Engineer: The target is an ABM domain-containing protein from Micrococcales, with this sequence: MSKQFYQVIAHYQAIPEKSDEVAANLAQLAEASRNEPDNLSYTVSRALDNPHHFVIIESYGSKAGFAAHRESDHFQQIGVARIIPALEDRTVTAFYGDGSLD

The starting binder is a nanobody of 116 residues: EVQLVESGGGLVQAGGSLRLFCAASGFTSDVLLDAWLRQAPGKRREWVALILISGNTLYADSVKDRFTISRDNAKNTVSLQMNSLKPEDTAIYFCARLRFIGPTLWGQGTQVTVSS

Backbone model:
Amino acid sequence: MSKQFYQVIAHYQAIPEKSDEVAANLAQLAEASRNEPDNLSYTVSRALDNPHHFVIIESYGSKAGFAAHRESDHFQQIGVARIIPALEDRTVTAFYGDGSLD
Amino acid sequence: EVQLVESGGGLVQAGGSLRLFCAASGFTSDVLLDAWLRQAPGKRREWVALILISGNTLYADSVKDRFTISRDNAKNTVSLQMNSLKPEDTAIYFCARLRFIGPTLWGQGTQVTVSS
Repeated sequence: MSKQFYQVIAHYQAIPEKSDEVAANLAQLAEASRNEPDNLSYTVSRALDNPHHFVIIESYGSKAGFAAHRESDHFQQIGVARIIPALEDRTVTAFYGDGSLD
Repeated sequence: EVQLVESGGGLVQAGGSLRLFCAASGFTSDVLLDAWLRQAPGKRREWVALILISGNTLYADSVKDRFTISRDNAKNTVSLQMNSLKPEDTAIYFCARLRFIGPTLWGQGTQVTVSS
């Protein structure tokens, strides 16, 4: 059986006046998230045509790794307490990947 | 398909109280938090209060100590008790449900008008 990973893609639409604040907090959240035992990657991108829109691409060794991320102090302290109140909208999708090509 | 419906809005005099309710039409998996936001005329929608699945709460500074968010899981409702209302609290109030996975669910809004 292929080794699966849990892929998460989040779209954050920041309040325009707070988008630089969101960027700084996302950089801090990304750094902390990369230290989680089951995090495989955590990348934050800012859209070129909408500087208030951020895409976060996160990968975990398992769905349980994402569950641990959602319970972490850094997600609660940075994500929930500082980032989410600065957003106009938030959408998250997730799926399993196995690294196969073709 | 799950819908959020706000109720309890209305006209109230300054210093008065009002309780808003948000009912979900069905089960929502993977809930991160429920929130109340508001939008005053000509202003951007702003968050007011949120309650995490753990029960922990956060409030905007402008409403702290006056508003209380609470959740009734048995009734699948979230409420906002608003005390010591001021004219600047006049707004359309929206409930929202954020999920770890999926789009944010939004209610249609309920009008709250505070007269001086």

How does it sit on the target?

Analyst: The structures and binding outcomes here are all computational estimates, and none has been measured. Numbering runs sequentially along each chain and follows no antibody scheme.

The binder's CDR3 lies along a target strand. Its G102 and T104 form backbone-to-backbone hydrogen bonds with target V92 and R90, respectively, and its R99 also has a backbone hydrogen bond to R90. Binder I101 rests against target F66, V92, T93 and A94, while binder F100 meets the helical residues R70 and F75.

From CDR1, D30 forms a salt bridge with target R70, and L32 touches target F75. Binder L33 and L98 both reach I84 in a target loop. From CDR2, L52 and L58 meet target V80 and A81, respectively. In the framework, W47 lies against target P85, and R44 touches target P16 while pairing with the charges of E17 and E88.

Engineer: Take F100->E with G102->L, both in CDR3. F100 touches target R70 and F75, and G102 bonds to the backbone of target V92. Is this design an improvement over the start?

Analyst: No, it's predicted to be a large step backward, so the start remains our reference. The binder can't be placed reliably, leaving no new contacts to read. A charge replacing a hydrophobic ring could be costly, as could a side chain crowding the paired backbones, but this design can't separate the two.

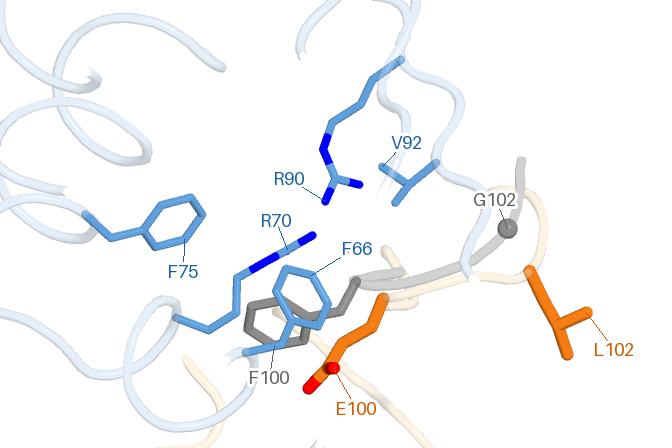
F100->E and G102->L, with old side chains in gray, new ones in orange, and target F66, R70, F75, R90 and V92 in blue. Throughout, dashed lines are the polar contacts of just the one model drawn; only those that persist from model to model count as bonds in the text.

Engineer: Report the expected binding outcome of F100->V alone, replacing that ring against target R70 and F75.

Analyst: Likely improved, and this design becomes the reference. V100 keeps target R70 and trades F75 for F66, while binder L98 gains contact with target R90. Binder D30 loses its salt bridge, and I101 no longer reaches target F66. The compact, branched valine may let CDR3 settle more comfortably, outweighing those losses.

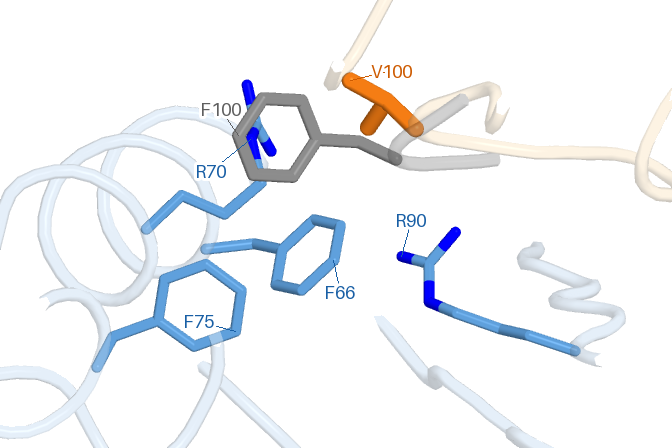
F100->V with target F66, R70, F75 and R90.

Engineer: V100 now rests on target F66 and R70. Does V100->Y reduce the binder's affinity?

Analyst: Yes, it reduces the predicted affinity, so valine stays. Tyrosine touches target R70 and F75, as phenylalanine did. Binder I101 regains target F66 and W47 bonds to the backbone of target P85, but L98 loses target R90. That suggests a ring here interferes with neighboring CDR3 packing.

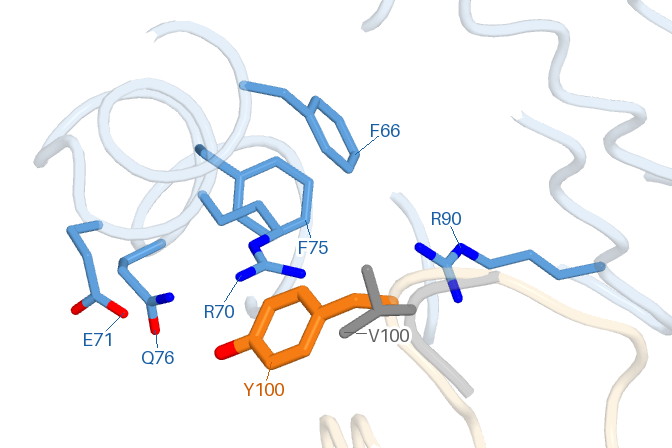
V100->Y with target F66, R70, E71, F75, Q76 and R90.

Engineer: In CDR2, L50 only grazes target V80 and P85. Give a verdict on L50->I: tighter, looser, or same binding?

Analyst: Looser, by prediction, and L50 is kept. Isoleucine retains just a faint contact with P85. Branching closer to the backbone might fit less well, but such marginal contacts don't explain the decline.

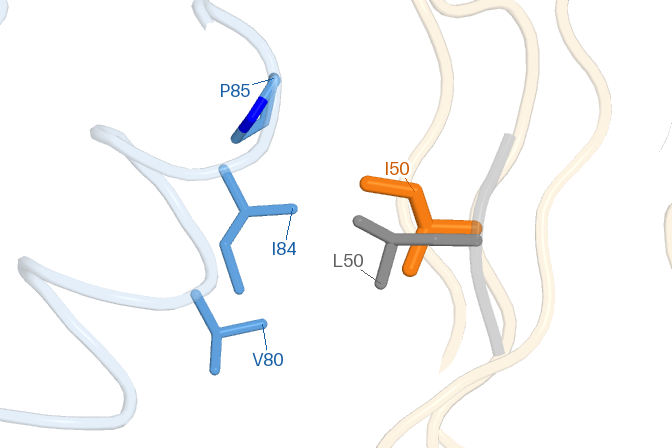
L50->I with target V80, I84 and P85.

Engineer: Also in CDR2, L52 leans on the target's helical V80. How's binding affected by L52->T?

Analyst: Positively, in the model, and T52 joins V100 in the reference. Threonine only brushes target Q76 and V80, while binder W47 gains a hydrogen bond to the backbone of target P85. A smaller, more polar residue may ease the approach to this helix and let the framework sit better.

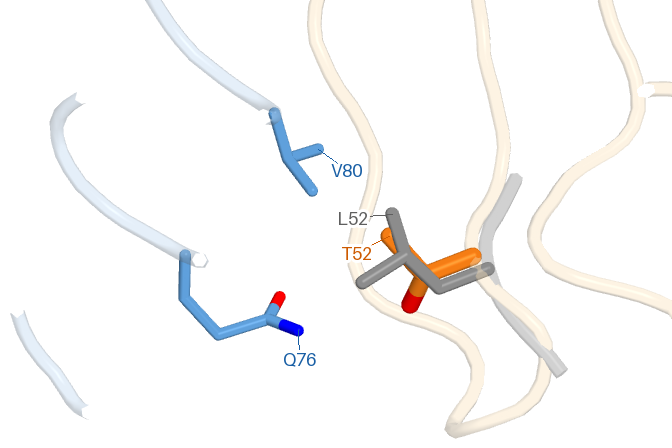
L52->T with target Q76 and V80.

Engineer: Back in CDR3, G102 pairs with the backbone of target V92. Is G102->R an improvement over the reference?

Analyst: No, predicted binding is far weaker, and glycine stays. R102 makes no stable target contact, so the bond to V92 is gone. Binder L98 loses target I84 and R90, and W47 loses its bond to target P85, although V100 gains a backbone hydrogen bond to target R90. Glycine has no side chain and allows unusual backbone angles, and either property could be needed to lie against this strand.

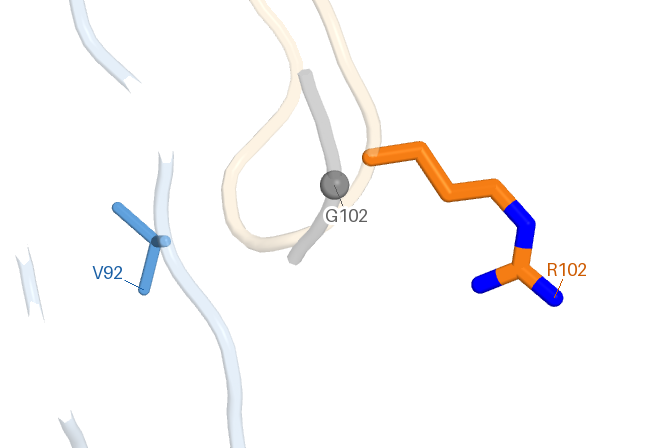
G102->R with target V92.

Engineer: Next door, I101 currently touches V92 and A94 on the target strand. Report the expected outcome of I101->L.

Analyst: Likely comparable to the reference, which keeps I101. Leucine holds the same contacts and adds target T93 without a clear benefit. The surface seems to accept either shape of medium-sized aliphatic side chain.

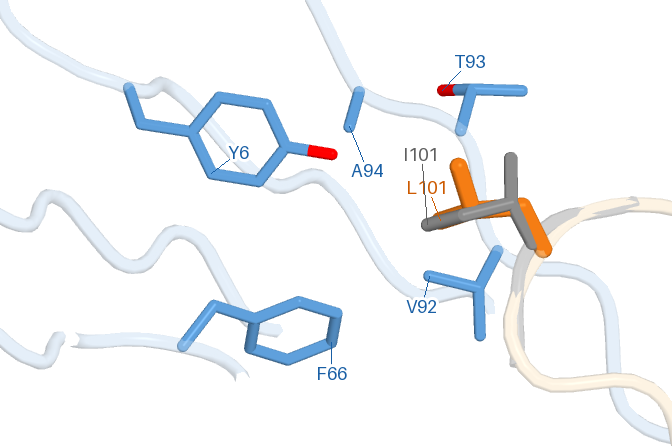
I101->L with target Y6, F66, V92, T93 and A94.

Engineer: Does I101->W, at the same spot against target V92 and A94, reduce affinity?

Analyst: Yes, it's expected to, so I101 remains. Tryptophan touches V92 but misses A94, and binder W47 loses its bond to target P85. The broad, rigid ring probably follows the strand less well than isoleucine or leucine, despite offering more hydrophobic surface.

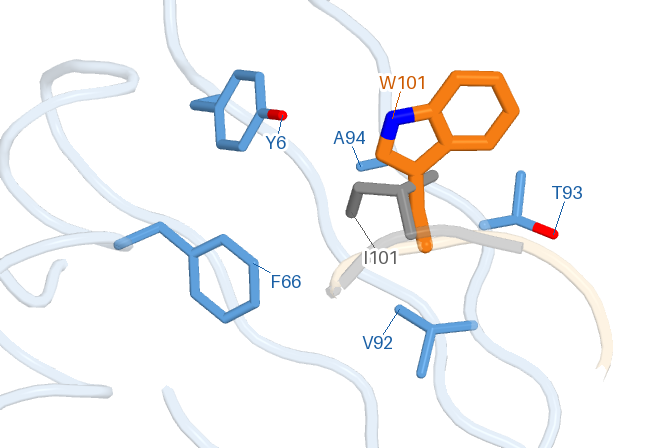
I101->W with target Y6, F66, V92, T93 and A94.

Engineer: In the present reference, binder V100 rests on target R70. What's the verdict on restoring the original residue with V100->F: tighter, looser, or the same?

Analyst: Much looser, as computed, and V100 stays. The ring reaches target F75 as well as R70, the D30 salt bridge returns, and binder I101 regains target F66. However, binder L98 loses target R90, and binder W106 loses a hydrogen bond that the reference makes to target D89. My inference is that the ring gains contact with the helical region at the expense of a more valuable fit along the strand.

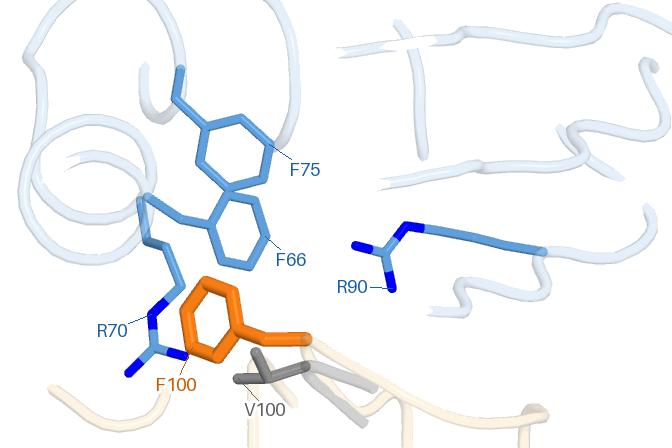
V100->F with target F66, R70, F75 and R90.

Engineer: Now take L32->F in CDR1 with L58->W in CDR2. L32 touches target F75, and L58 touches target A81. How's binding affected?

Analyst: Positively, according to the prediction, and both substitutions enter the reference. F32 spreads across target F75, V80, I84 and R90, while W58 lies against target P85. Binder L33 gives up target I84, and the hydrogen bonds from W47 to target P85 and from W106 to target D89 disappear. Phenylalanine plausibly fills a largely hydrophobic patch, and tryptophan often stacks well on proline, but neither can take sole credit because they arrive together.

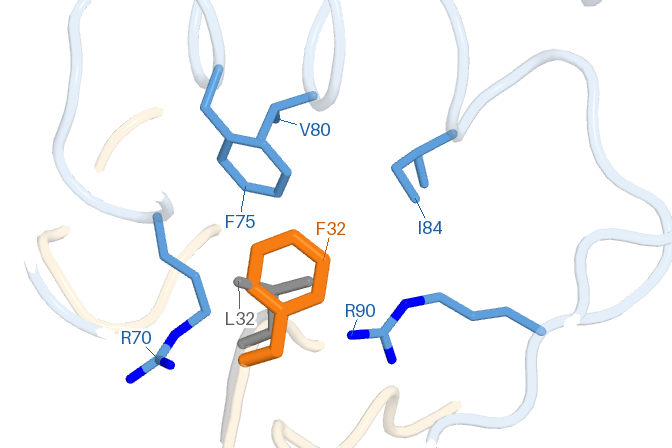
L32->F with target R70, F75, V80, I84 and R90.

Engineer: With F32 against target F75, V80, I84 and R90, is F32->K an improvement?

Analyst: No, it's a major step backward in predicted binding, and F32 stays. No dependable bound arrangement emerges. A likely difficulty is that lysine brings a positive charge to a hydrophobic patch bordered by target arginines.

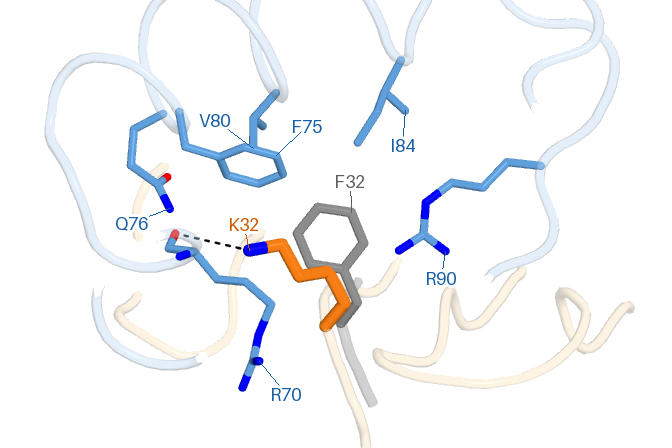
F32->K with target R70, F75, Q76, V80, I84 and R90.

Engineer: In CDR3, L98 contacts target I84 and R90, and G102 bonds to target V92. Report the expected outcome of L98->Q with G102->I.

Analyst: Likely severely impaired, so neither is adopted. The model can't settle on how this design docks. Replacing glycine could be enough, given the result for G102->R alone. Polar glutamine might also weaken the packing on target I84, but its share is unknown.

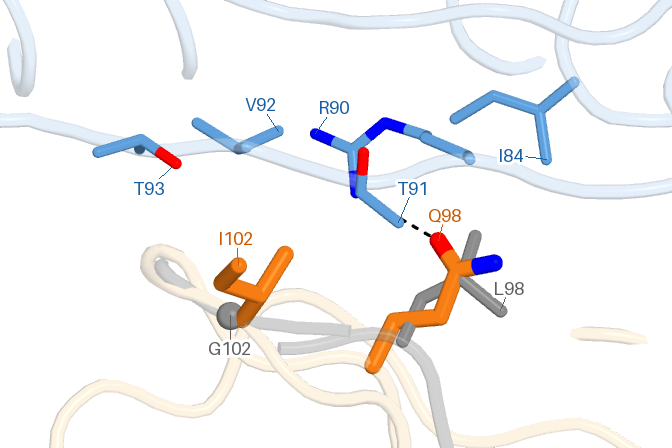
L98->Q and G102->I with target I84, R90, T91, V92 and T93.

Engineer: Binder V100 still touches target R70. With F32 and W58 in place, does V100->Y reduce affinity?

Analyst: Yes, modelled affinity falls here too, and valine is retained. Tyrosine keeps R70, and binder I101 picks up target F66. But target R90 loses both its packing with binder L98 and its backbone-to-backbone bond with binder T104. The L98 contact is absent whenever position 100 is aromatic, supporting the idea that a ring disturbs the fit along the strand.

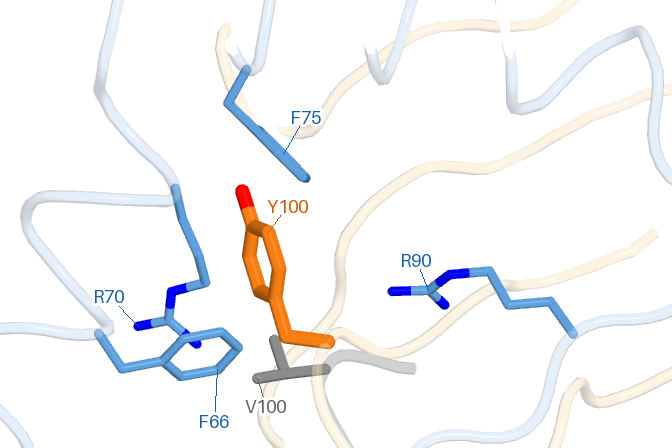
V100->Y with target F66, R70, F75 and R90.

Engineer: In CDR3, G102 and T104 pair with the backbones of target V92 and R90. Give a verdict on G102->F with T104->W: tighter, looser, or the same?

Analyst: Far looser in the prediction, leaving the reference unchanged. F102 finds no lasting contact. W104 lies against target E88, D89 and R90 and still bonds to R90's backbone, but the backbone-to-backbone pairing is lost at both positions. Binder L98 loses target I84 and R90, and I101 loses target T93, while W58 gains packing and a hydrogen bond at target A81. The new contacts apparently can't replace the strand pairing, though the effect of T104->W alone is unknown.

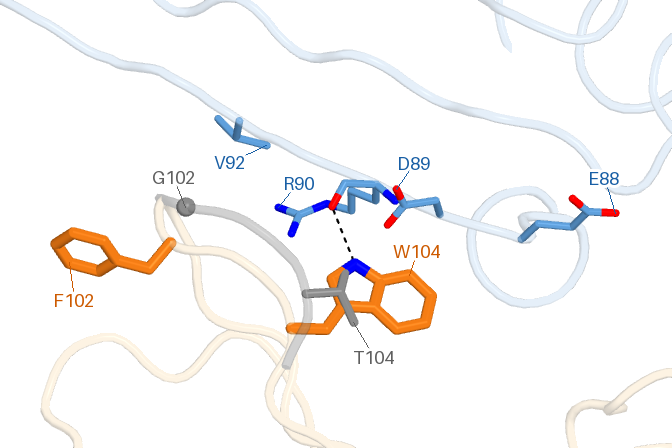
G102->F and T104->W with target E88, D89, R90 and V92.

Engineer: R99 in CDR3 has a backbone hydrogen bond to target R90. How's binding affected by R99->Y?

Analyst: It isn't, really, as far as the prediction goes, and R99 stays. Tyrosine makes the same bond. An interaction made through the backbone would explain why such different side chains perform alike.

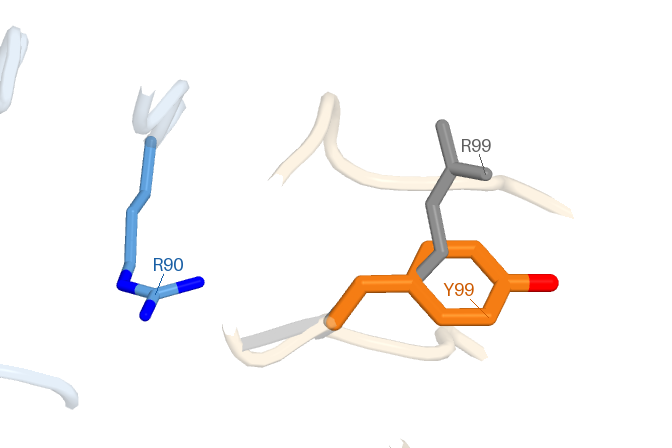
R99->Y with target R90.

Engineer: Return to F32 in CDR1, which spans target F75, V80, I84 and R90. Is F32->Q an improvement over the reference?

Analyst: No, it's predicted to be a step backward, so F32 is kept. Glutamine touches only F75, and binder L33 resumes contact with target I84. A flexible, polar side chain probably covers this patch less effectively than the ring.

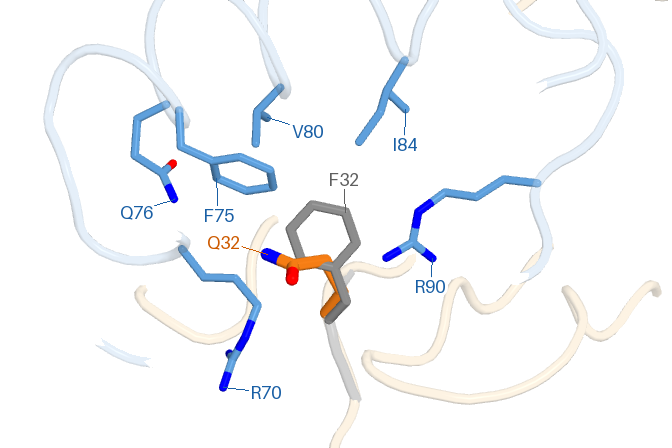
F32->Q with target R70, F75, Q76, V80, I84 and R90.

Engineer: Report the expected outcome of F32->I, which puts an aliphatic residue in place of the ring on that same patch.

Analyst: Likely impaired, and the reference stands. Isoleucine touches target R70 and none of the ring's partners, while binder L33 again takes up target I84. Hydrophobicity alone seems insufficient, so the ring's reach and flat shape probably matter.

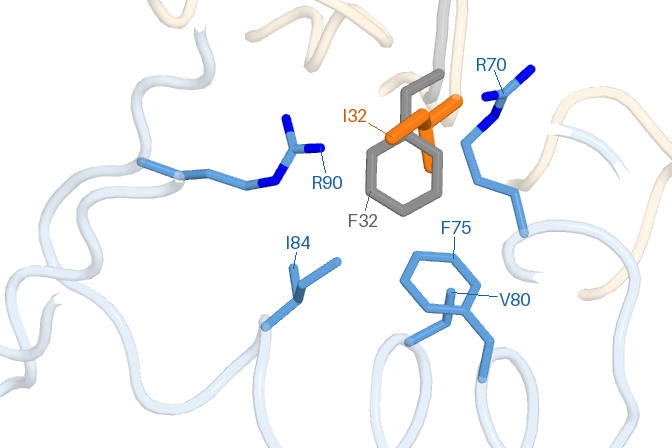
F32->I with target R70, F75, V80, I84 and R90.

Engineer: Does F32->G, at that position facing target F75, V80, I84 and R90, reduce affinity?

Analyst: Yes, computed affinity drops sharply, and F32 remains. Glycine has no consistent contact with the target. Binder L50 gains target I84 and P85, and W58 bonds to the backbone of target A81, but these adjustments apparently can't make up for the missing side chain.

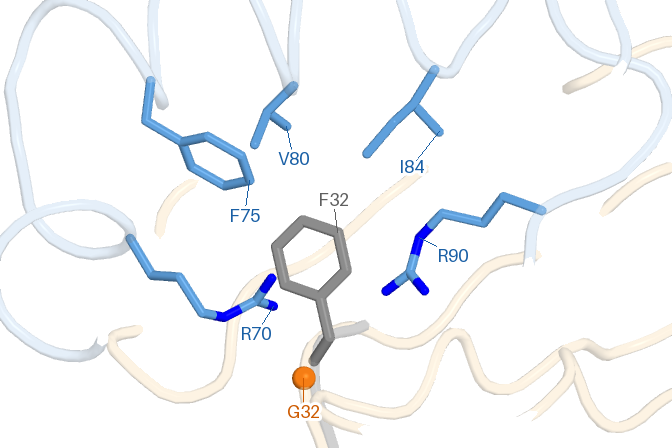
F32->G with target R70, F75, V80, I84 and R90.

Engineer: Which design comes out best overall?

Analyst: The one carrying L32->F, L52->T, L58->W and F100->V. It is predicted to bind far better than the start, with a confidently modelled interface. Its sequence is: EVQLVESGGGLVQAGGSLRLFCAASGFTSDVFLDAWLRQAPGKRREWVALITISGNTWYADSVKDRFTISRDNAKNTVSLQMNSLKPEDTAIYFCARLRVIGPTLWGQGTQVTVSS

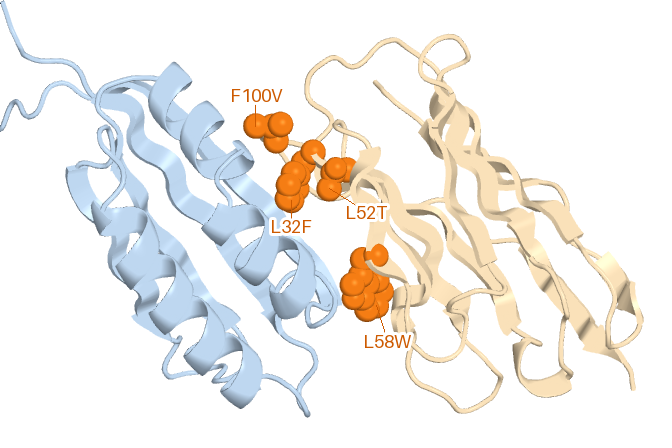
The whole final complex, with the target in pale blue, the binder in pale orange, and side chains that differ from the start as orange spheres.

Engineer: What does this target want from a binder?

Analyst: The predictions favor a CDR3 that pairs its backbone with the target strand at R90 and V92, through binder T104 and G102. Around that pairing they favor compact valine at 100, isoleucine or leucine at 101, and a fit that keeps L98 against target I84 and R90. Binder position 99 accepts arginine or tyrosine.

They also favor phenylalanine at binder position 32, covering target F75, V80, I84 and R90. In CDR2, leucine does better than isoleucine at 50, and threonine better than leucine at 52. W58 lies on target P85, though its own contribution is never isolated. The rest of the modelled interface comes from binder residues that aren't varied: R44 pairs with target E17 and E88, N56 bonds to target Q76, and W47 rests on target I84 and P85 while bonding to the backbone of L87.

The predictions argue against replacing binder G102, placing aromatic rings at 100 or tryptophan at 101, and exchanging F32 for a smaller, polar or positively charged residue. Added contacts are not expected to help when they cost the binder its backbone pairing with the target strand.